A cysteine, flanked on its strand by an alanine and a glycine, lay among the loops and helix residues of the site examined here. The target was a DUF6968 domain-containing protein from Pseudomonadota, and the binder was a nanobody, numbered sequentially along its chain.

Target sequence: MIETPFVDRRFELDGGELIVRFFAPSKAPGGEFQCPYVIGWPEREVRRYACGEDGLQALMLAMRTVHSDLVESDAYKAGRLTWCDQADLDLPPTWGVGPLYDRPPQP

Starting nanobody: QVQLVESGGGLVQPGGSLRLSCAASRSDLGLFAMGWYRQAPGKERESVASHFLGGRIFYADSVKGRFTISRDNAKNTVYLQMNSLKPEDTAVYYCTTQDQYDVGFSWGQGTQVTVSS

Predicted starting complex, target first:
Amino acid sequence: MIETPFVDRRFELDGGELIVRFFAPSKAPGGEFQCPYVIGWPEREVRRYACGEDGLQALMLAMRTVHSDLVESDAYKAGRLTWCDQADLDLPPTWGVGPLYDRPPQP
Amino acid sequence: QVQLVESGGGLVQPGGSLRLSCAASRSDLGLFAMGWYRQAPGKERESVASHFLGGRIFYADSVKGRFTISRDNAKNTVYLQMNSLKPEDTAVYYCTTQDQYDVGFSWGQGTQVTVSS
Repeated sequence: MIETPFVDRRFELDGGELIVRFFAPSKAPGGEFQCPYVIGWPEREVRRYACGEDGLQALMLAMRTVHSDLVESDAYKAGRLTWCDQADLDLPPTWGVGPLYDRPPQP
Repeated sequence: QVQLVESGGGLVQPGGSLRLSCAASRSDLGLFAMGWYRQAPGKERESVASHFLGGRIFYADSVKGRFTISRDNAKNTVYLQMNSLKPEDTAVYYCTTQDQYDVGFSWGQGTQVTVSS
């Protein structure tokens, strides 16, 4: 069965794309919520999940983990990985602000 | 590696009670969940109860109202009070810990619980 992602993001990588896909969070048999995600590196896909107290936290943690993995990659450190032509990947915890938003959230 | 030390298993008659305990040797692994799984002979392991970092508690339907999980954060210890035990509760009970990522799941060696006349 082919899974349909809940949301995705397409990053610029070396003149092509790096696609990261997030799947709908669901409650696992052990009671935790899991959010699966796939990082579509050209050489191989990375398939993992994050766990949370609810589906929203699981999704937020999956995005946070992807952010950490991407910024630690050789491609990112070499400036070859961007989103909307910027190094700011707009992923948690430093997301939802900056030039791509009309008005940032007020403190 | 988290080291898990379990105790409290044994033989008990139907309707009896047992209290399981499990201490984690390290707290620096972000113990998102502490809990219990069990495996009866010839069956798959199943979740019994979990105590999550935020205070939420999960019980399998088969044990709700009979089992109570509690957690002592100062001791990194989780307890399972098992009341009104039934023969179908017979299993090896495994203490488990989980971080918020798929590679952080850990299991104890297990403790036998036997419920029979």

All structures and binding outcomes were computed, not measured. Each mutant was built on the current lead, initially the starting nanobody, and compared with it. Mutations always refer to the nanobody.

The first mutant combined F52Y in CDR2 with Y101S in CDR3. The starting nanobody had no reliable pose, so neither original residue had known partners. Edited this way, it was predicted to bind less strongly. The mutant could not be placed either, leaving no contacts to explain the difference.

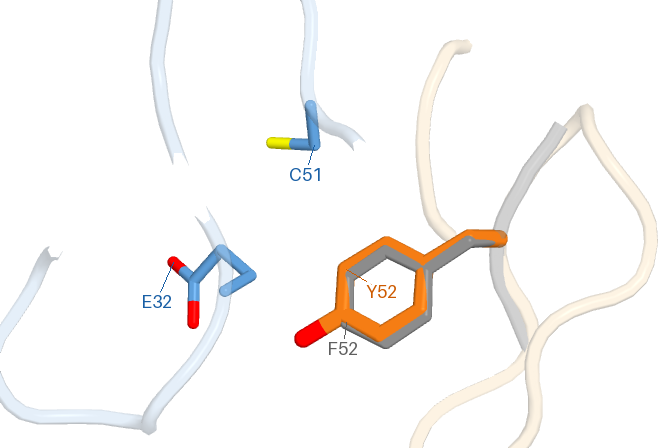
F52Y near target E32 and C51, with the old binder laid onto the new pose, the old side chain gray, the new one orange and target residues blue. Dashes in these pictures mark polar contacts in a single prediction; the discussion ignores those that don't recur across predictions.

F32S+F52V+R56S replaced two rings and a positive charge in CDR1 and CDR2, again with no known partners. Predicted affinity decreased. The pose remained uncertain, so the cause was unclear.

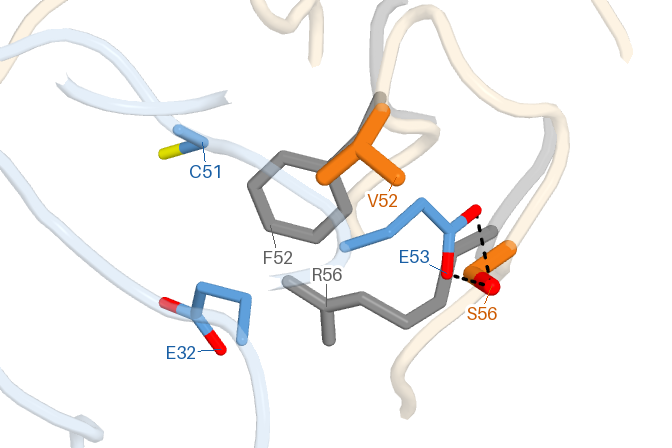
R56S and F52V near target E32, C51 and E53, with the old binder laid onto the new pose.

L29S+G54S put serines into CDR1 and CDR2 of the same unplaced nanobody. The modelled complex appeared more stable, and this became the current lead. A defined pose emerged, in which S54 packed against target E53 and hydrogen-bonded to it through both backbone and side chain. S29 made no consistent contact. A hydroxyl suits a carboxylate, so S54 was the likelier contributor, although neither mutation was tested alone.

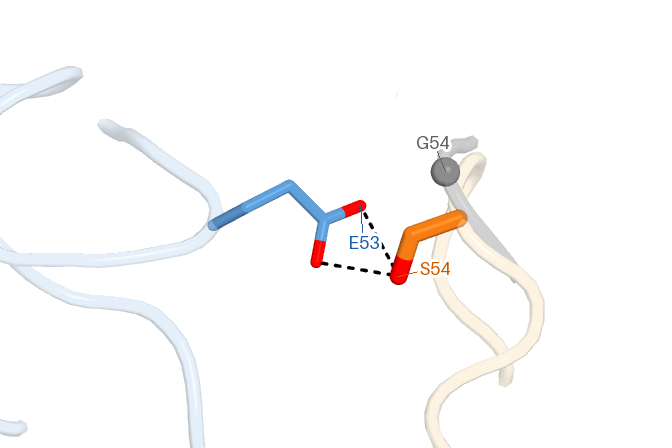
G54S beside target E53.

S54N+F105S changed that serine and a CDR3 phenylalanine that grazed target E32. The mutant was expected to bind far less strongly. Its pose became unreliable. Asparagine may not have reproduced the serine's compact bonding, though losing the ring could also have mattered.

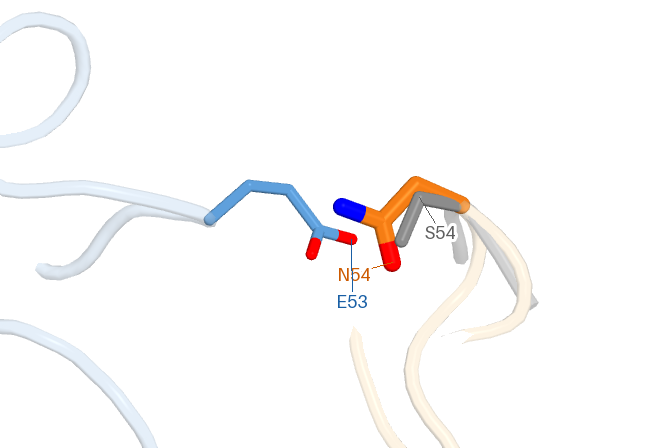
S54N beside target E53, with the mutant laid onto the earlier pose.

R56N+F58G altered two CDR2 residues. R56 formed a salt bridge with target E53 and bonded to the backbone of target G31 and E53, despite the like charge of target K27 nearby. F58 rested on the target's P29–G31 loop. Computed affinity fell sharply, and no dependable pose remained. Shortening both side chains probably removed too much of CDR2's hold.

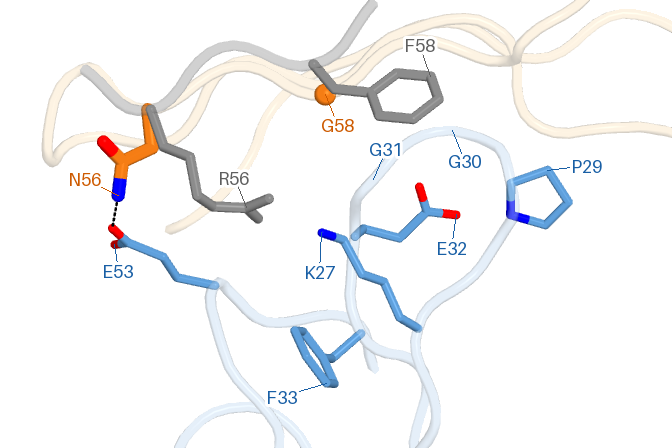
R56N and F58G with target K27, P29, G30, G31 and E53.

F58R+Y101V replaced the ring on that loop and the tyrosine lying against target L61. The predicted complex appeared far less stable. The nanobody could no longer be placed. Arginine may have been repelled by target K27, and valine may have been too short to cover the leucine.

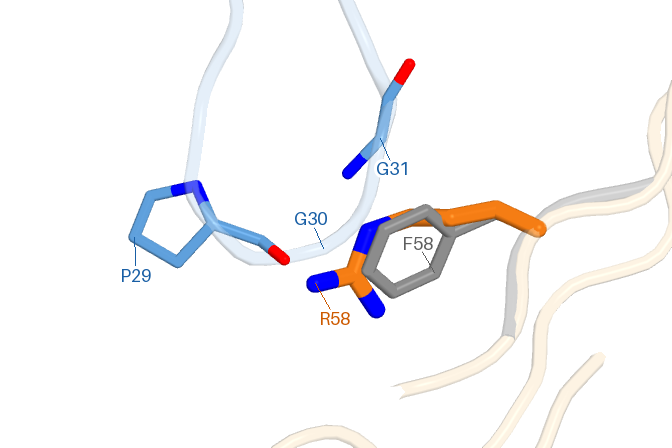
F58R beside target P29, G30 and G31, with the mutant laid onto the earlier pose.

In F32L+S50V, the original phenylalanine packed on target G52 and E53, and the serine bonded to the backbone of target G30. Binding was predicted to be much weaker, with no trustworthy pose. Valine lacks a hydroxyl to make that bond, and leucine perhaps fitted the glycine surface less well than a flat ring.

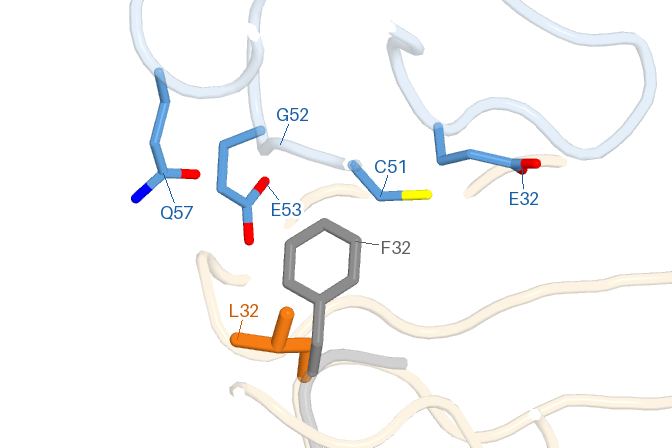
F32L near target C51, G52 and E53, with the mutant laid onto the earlier pose.

L53K+F58W+Y101D changed a leucine that brushed target E53, along with the rings on the target's P29–G31 loop and L61. Modelled affinity dropped steeply, and the pose was again lost. Aspartate is a poor partner for leucine and tryptophan may have crowded the loop, but the effects could not be separated.

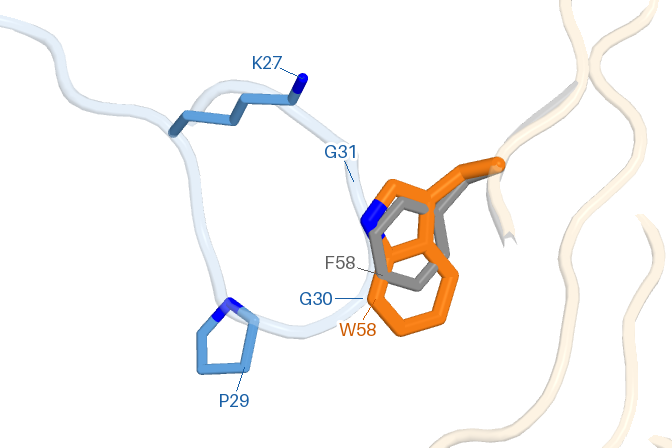
F58W near target K27, P29, G30 and G31, with the mutant laid onto the earlier pose.

L53R+F58E revisited the same leucine beside target E53 and the phenylalanine on the loop. The computed complex appeared more stable, and both mutations were carried forward. E58 formed a salt bridge with target K27 and still packed on target G31, while R53 only skimmed target E53. Pairing with the lysine plausibly outweighed the lost ring packing.

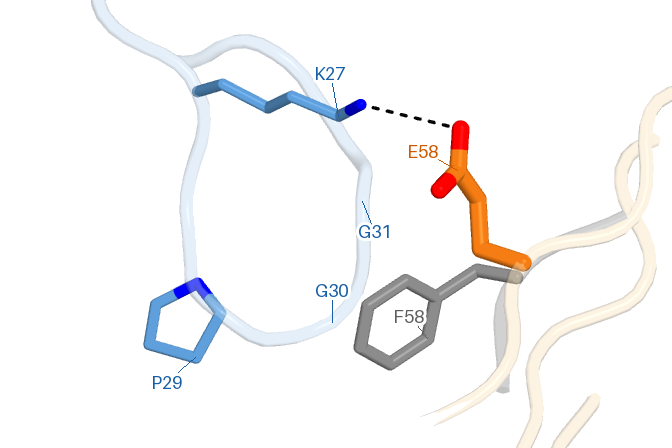
F58E with target K27, P29, G30 and G31.

F52W+Q100M came next. F52 packed on target G31 and E32, while Q100 bonded to the backbone of target C51 and to target Q57, and lay against target L61. The mutant was expected to bind far less strongly, and it had no settled pose. Methionine cannot replace the amide's hydrogen bonds, and tryptophan may have been too bulky.

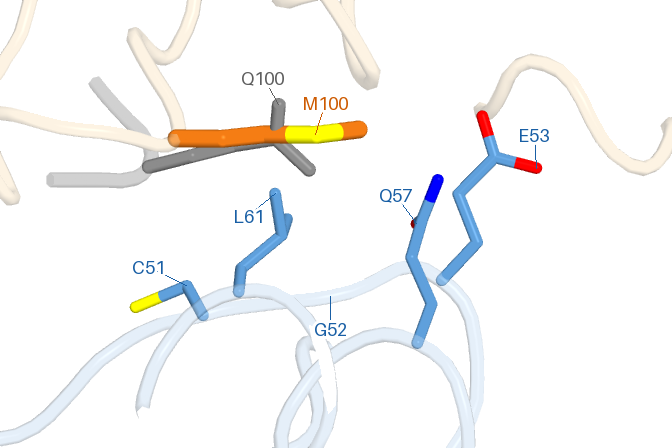
Q100M among target C51, G52, Q57 and L61.

A33Q+Q98K changed a CDR1 alanine with no regular contact and a CDR3 glutamine that packed on target E32. Predicted affinity increased, making this the current lead. Q33 packed on and bonded to target E32 and also bonded to the backbone of target G30. K98 bonded to target Y49 and lay along target Y49 and C51, while nanobody D102 gained contact with target R48. The longer side chains apparently reached polar partners that had gone unused.

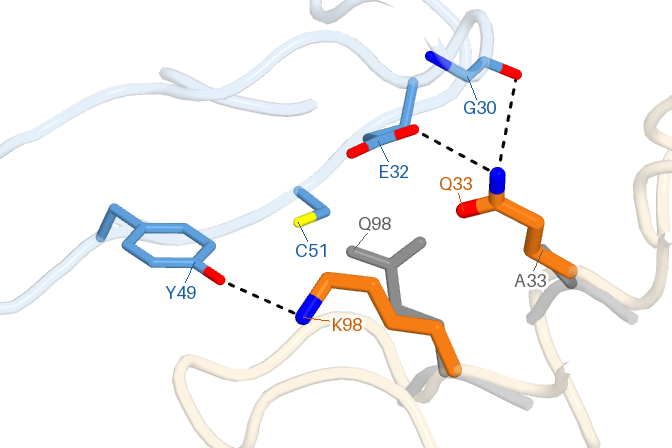
Q98K and A33Q with target G30, E32, Y49 and C51.

I57T+D99G+V103Q changed two residues with no steady contact and D99, which barely reached target C51. The modelled complex appeared more stable, and all three were kept. Q103 packed on target R48 and Y49 and made backbone hydrogen bonds with the latter, while T57 and G99 added no contacts. Nanobody K98 gained a salt bridge to target E32 and Y101 reached target T65, although D102 lost its packing. CDR3 seemed to have resettled along the strand, perhaps helped by glycine's flexibility or the removal of a negative charge.

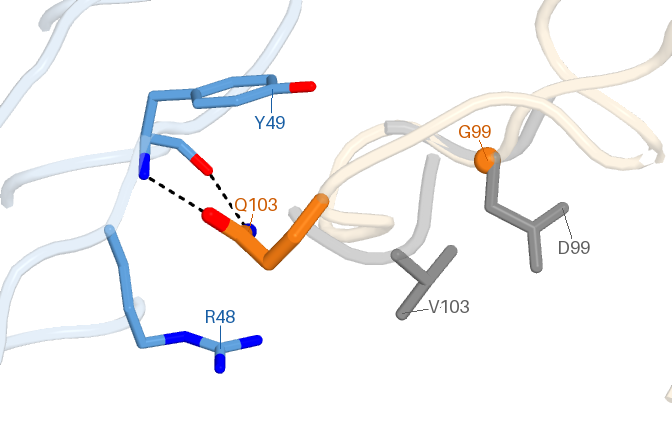
V103Q and D99G with target R48 and Y49.

E58Q+G104T altered the glutamate paired with target K27 and a glycine whose backbone bonded to target Y49. The mutant was predicted to bind less strongly. Q58 retained loop packing but offered the lysine only a neutral hydrogen bond, and T104 made no lasting contact. Either the missing charge or a branched side chain disturbing CDR3 could have been responsible.

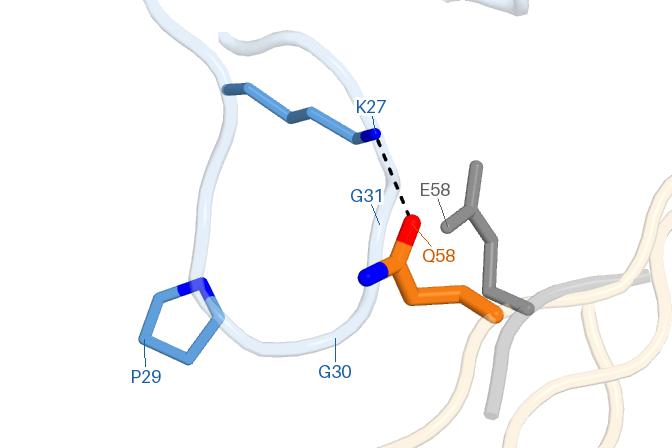
E58Q with target K27, P29, G30 and G31.

Q100L+Y101F made two CDR3 residues more hydrophobic. Q100 bonded to target C51 and Q57, while Y101 bonded to the backbone of target R48 and packed on target A50, L61 and T65. Computed affinity fell sharply. Both new residues touched only target L61, nanobody K98 lost its bonds to target E32 and Y49, and nanobody F32 left target C51. The polar groups had probably held the loop in position.

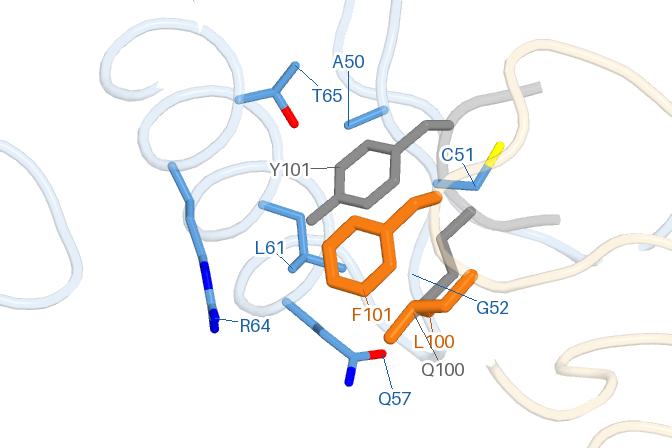
Q100L and Y101F with target A50, C51, Q57, L61 and T65.

F52Y+R56Y+F105Y placed tyrosines at the ring on target G31 and E32, the arginine paired with target E53, and the ring grazing target E32. The predicted complex appeared far less stable and had no credible pose. Losing the arginine's charge was a likely cause, though F52Y had also featured in an earlier, poorer mutant.

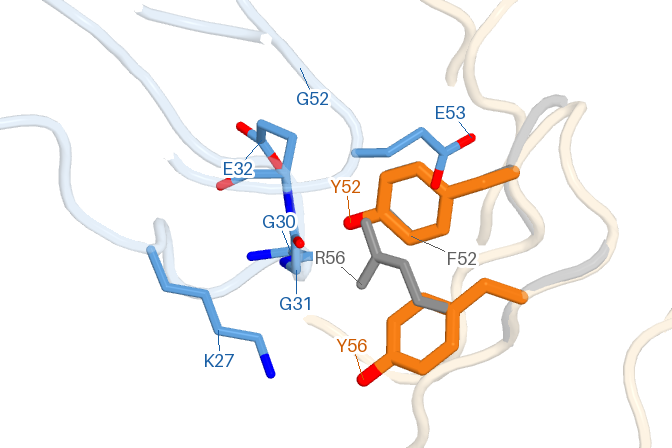
R56Y and F52Y near target K27, G31, E32 and E53, with the mutant laid onto the earlier pose.

S54A+R56K+Q103E changed two partners of target E53 and the glutamine on target R48 and Y49. Binding was expected to be much weaker. A54 and K56 each kept just a backbone-mediated bond with target E53, and the salt bridge vanished. E103 lost contact, and nanobody K98 no longer paired with target E32. New contacts from nanobody F52 and D102 did not compensate. Positive charge alone seemed insufficient at position 56, where arginine can donate several hydrogen bonds at once.

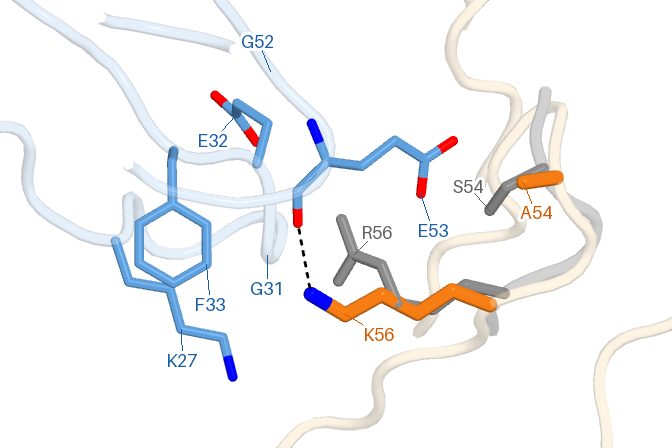
R56K and S54A with target K27, G31, E32 and E53.

The best design overall carried L29S+A33Q+L53R+G54S+I57T+F58E+Q98K+D99G+V103Q. It had a confidently modelled interface and was predicted to bind far better than the starting nanobody.

Final nanobody: QVQLVESGGGLVQPGGSLRLSCAASRSDSGLFQMGWYRQAPGKERESVASHFRSGRTEYADSVKGRFTISRDNAKNTVYLQMNSLKPEDTAVYYCTTKGQYDQGFSWGQGTQVTVSS

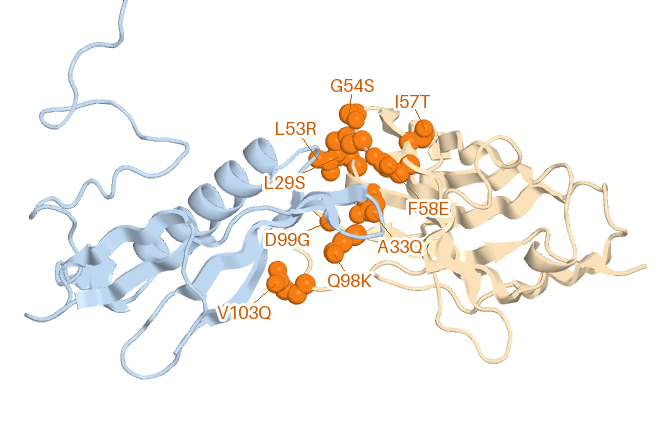
The whole final complex, with the target pale blue, the binder pale orange and side chains that differ from the start as orange spheres.

For this target, the predictions favored complementary charges and well-placed hydrogen bonds, although mutations always came in groups and individual roles remained inferences. Target E53 was best met by a small hydroxyl at nanobody position 54 and arginine at 56, target K27 by an acid at 58, and target E32 by glutamine at 33 and lysine at 98. The target's glycine-rich surfaces suited phenylalanines at 32 and 52, with serine at 50 bonding to the backbone. Along the target's R48–C51 strand and neighboring helix, the models preferred glutamines at 100 and 103, tyrosine at 101 and glycine at 104. They argued against making positions 100 and 101 more hydrophobic, replacing R56 even with lysine, enlarging the ring at 52, or putting a positive charge opposite target K27.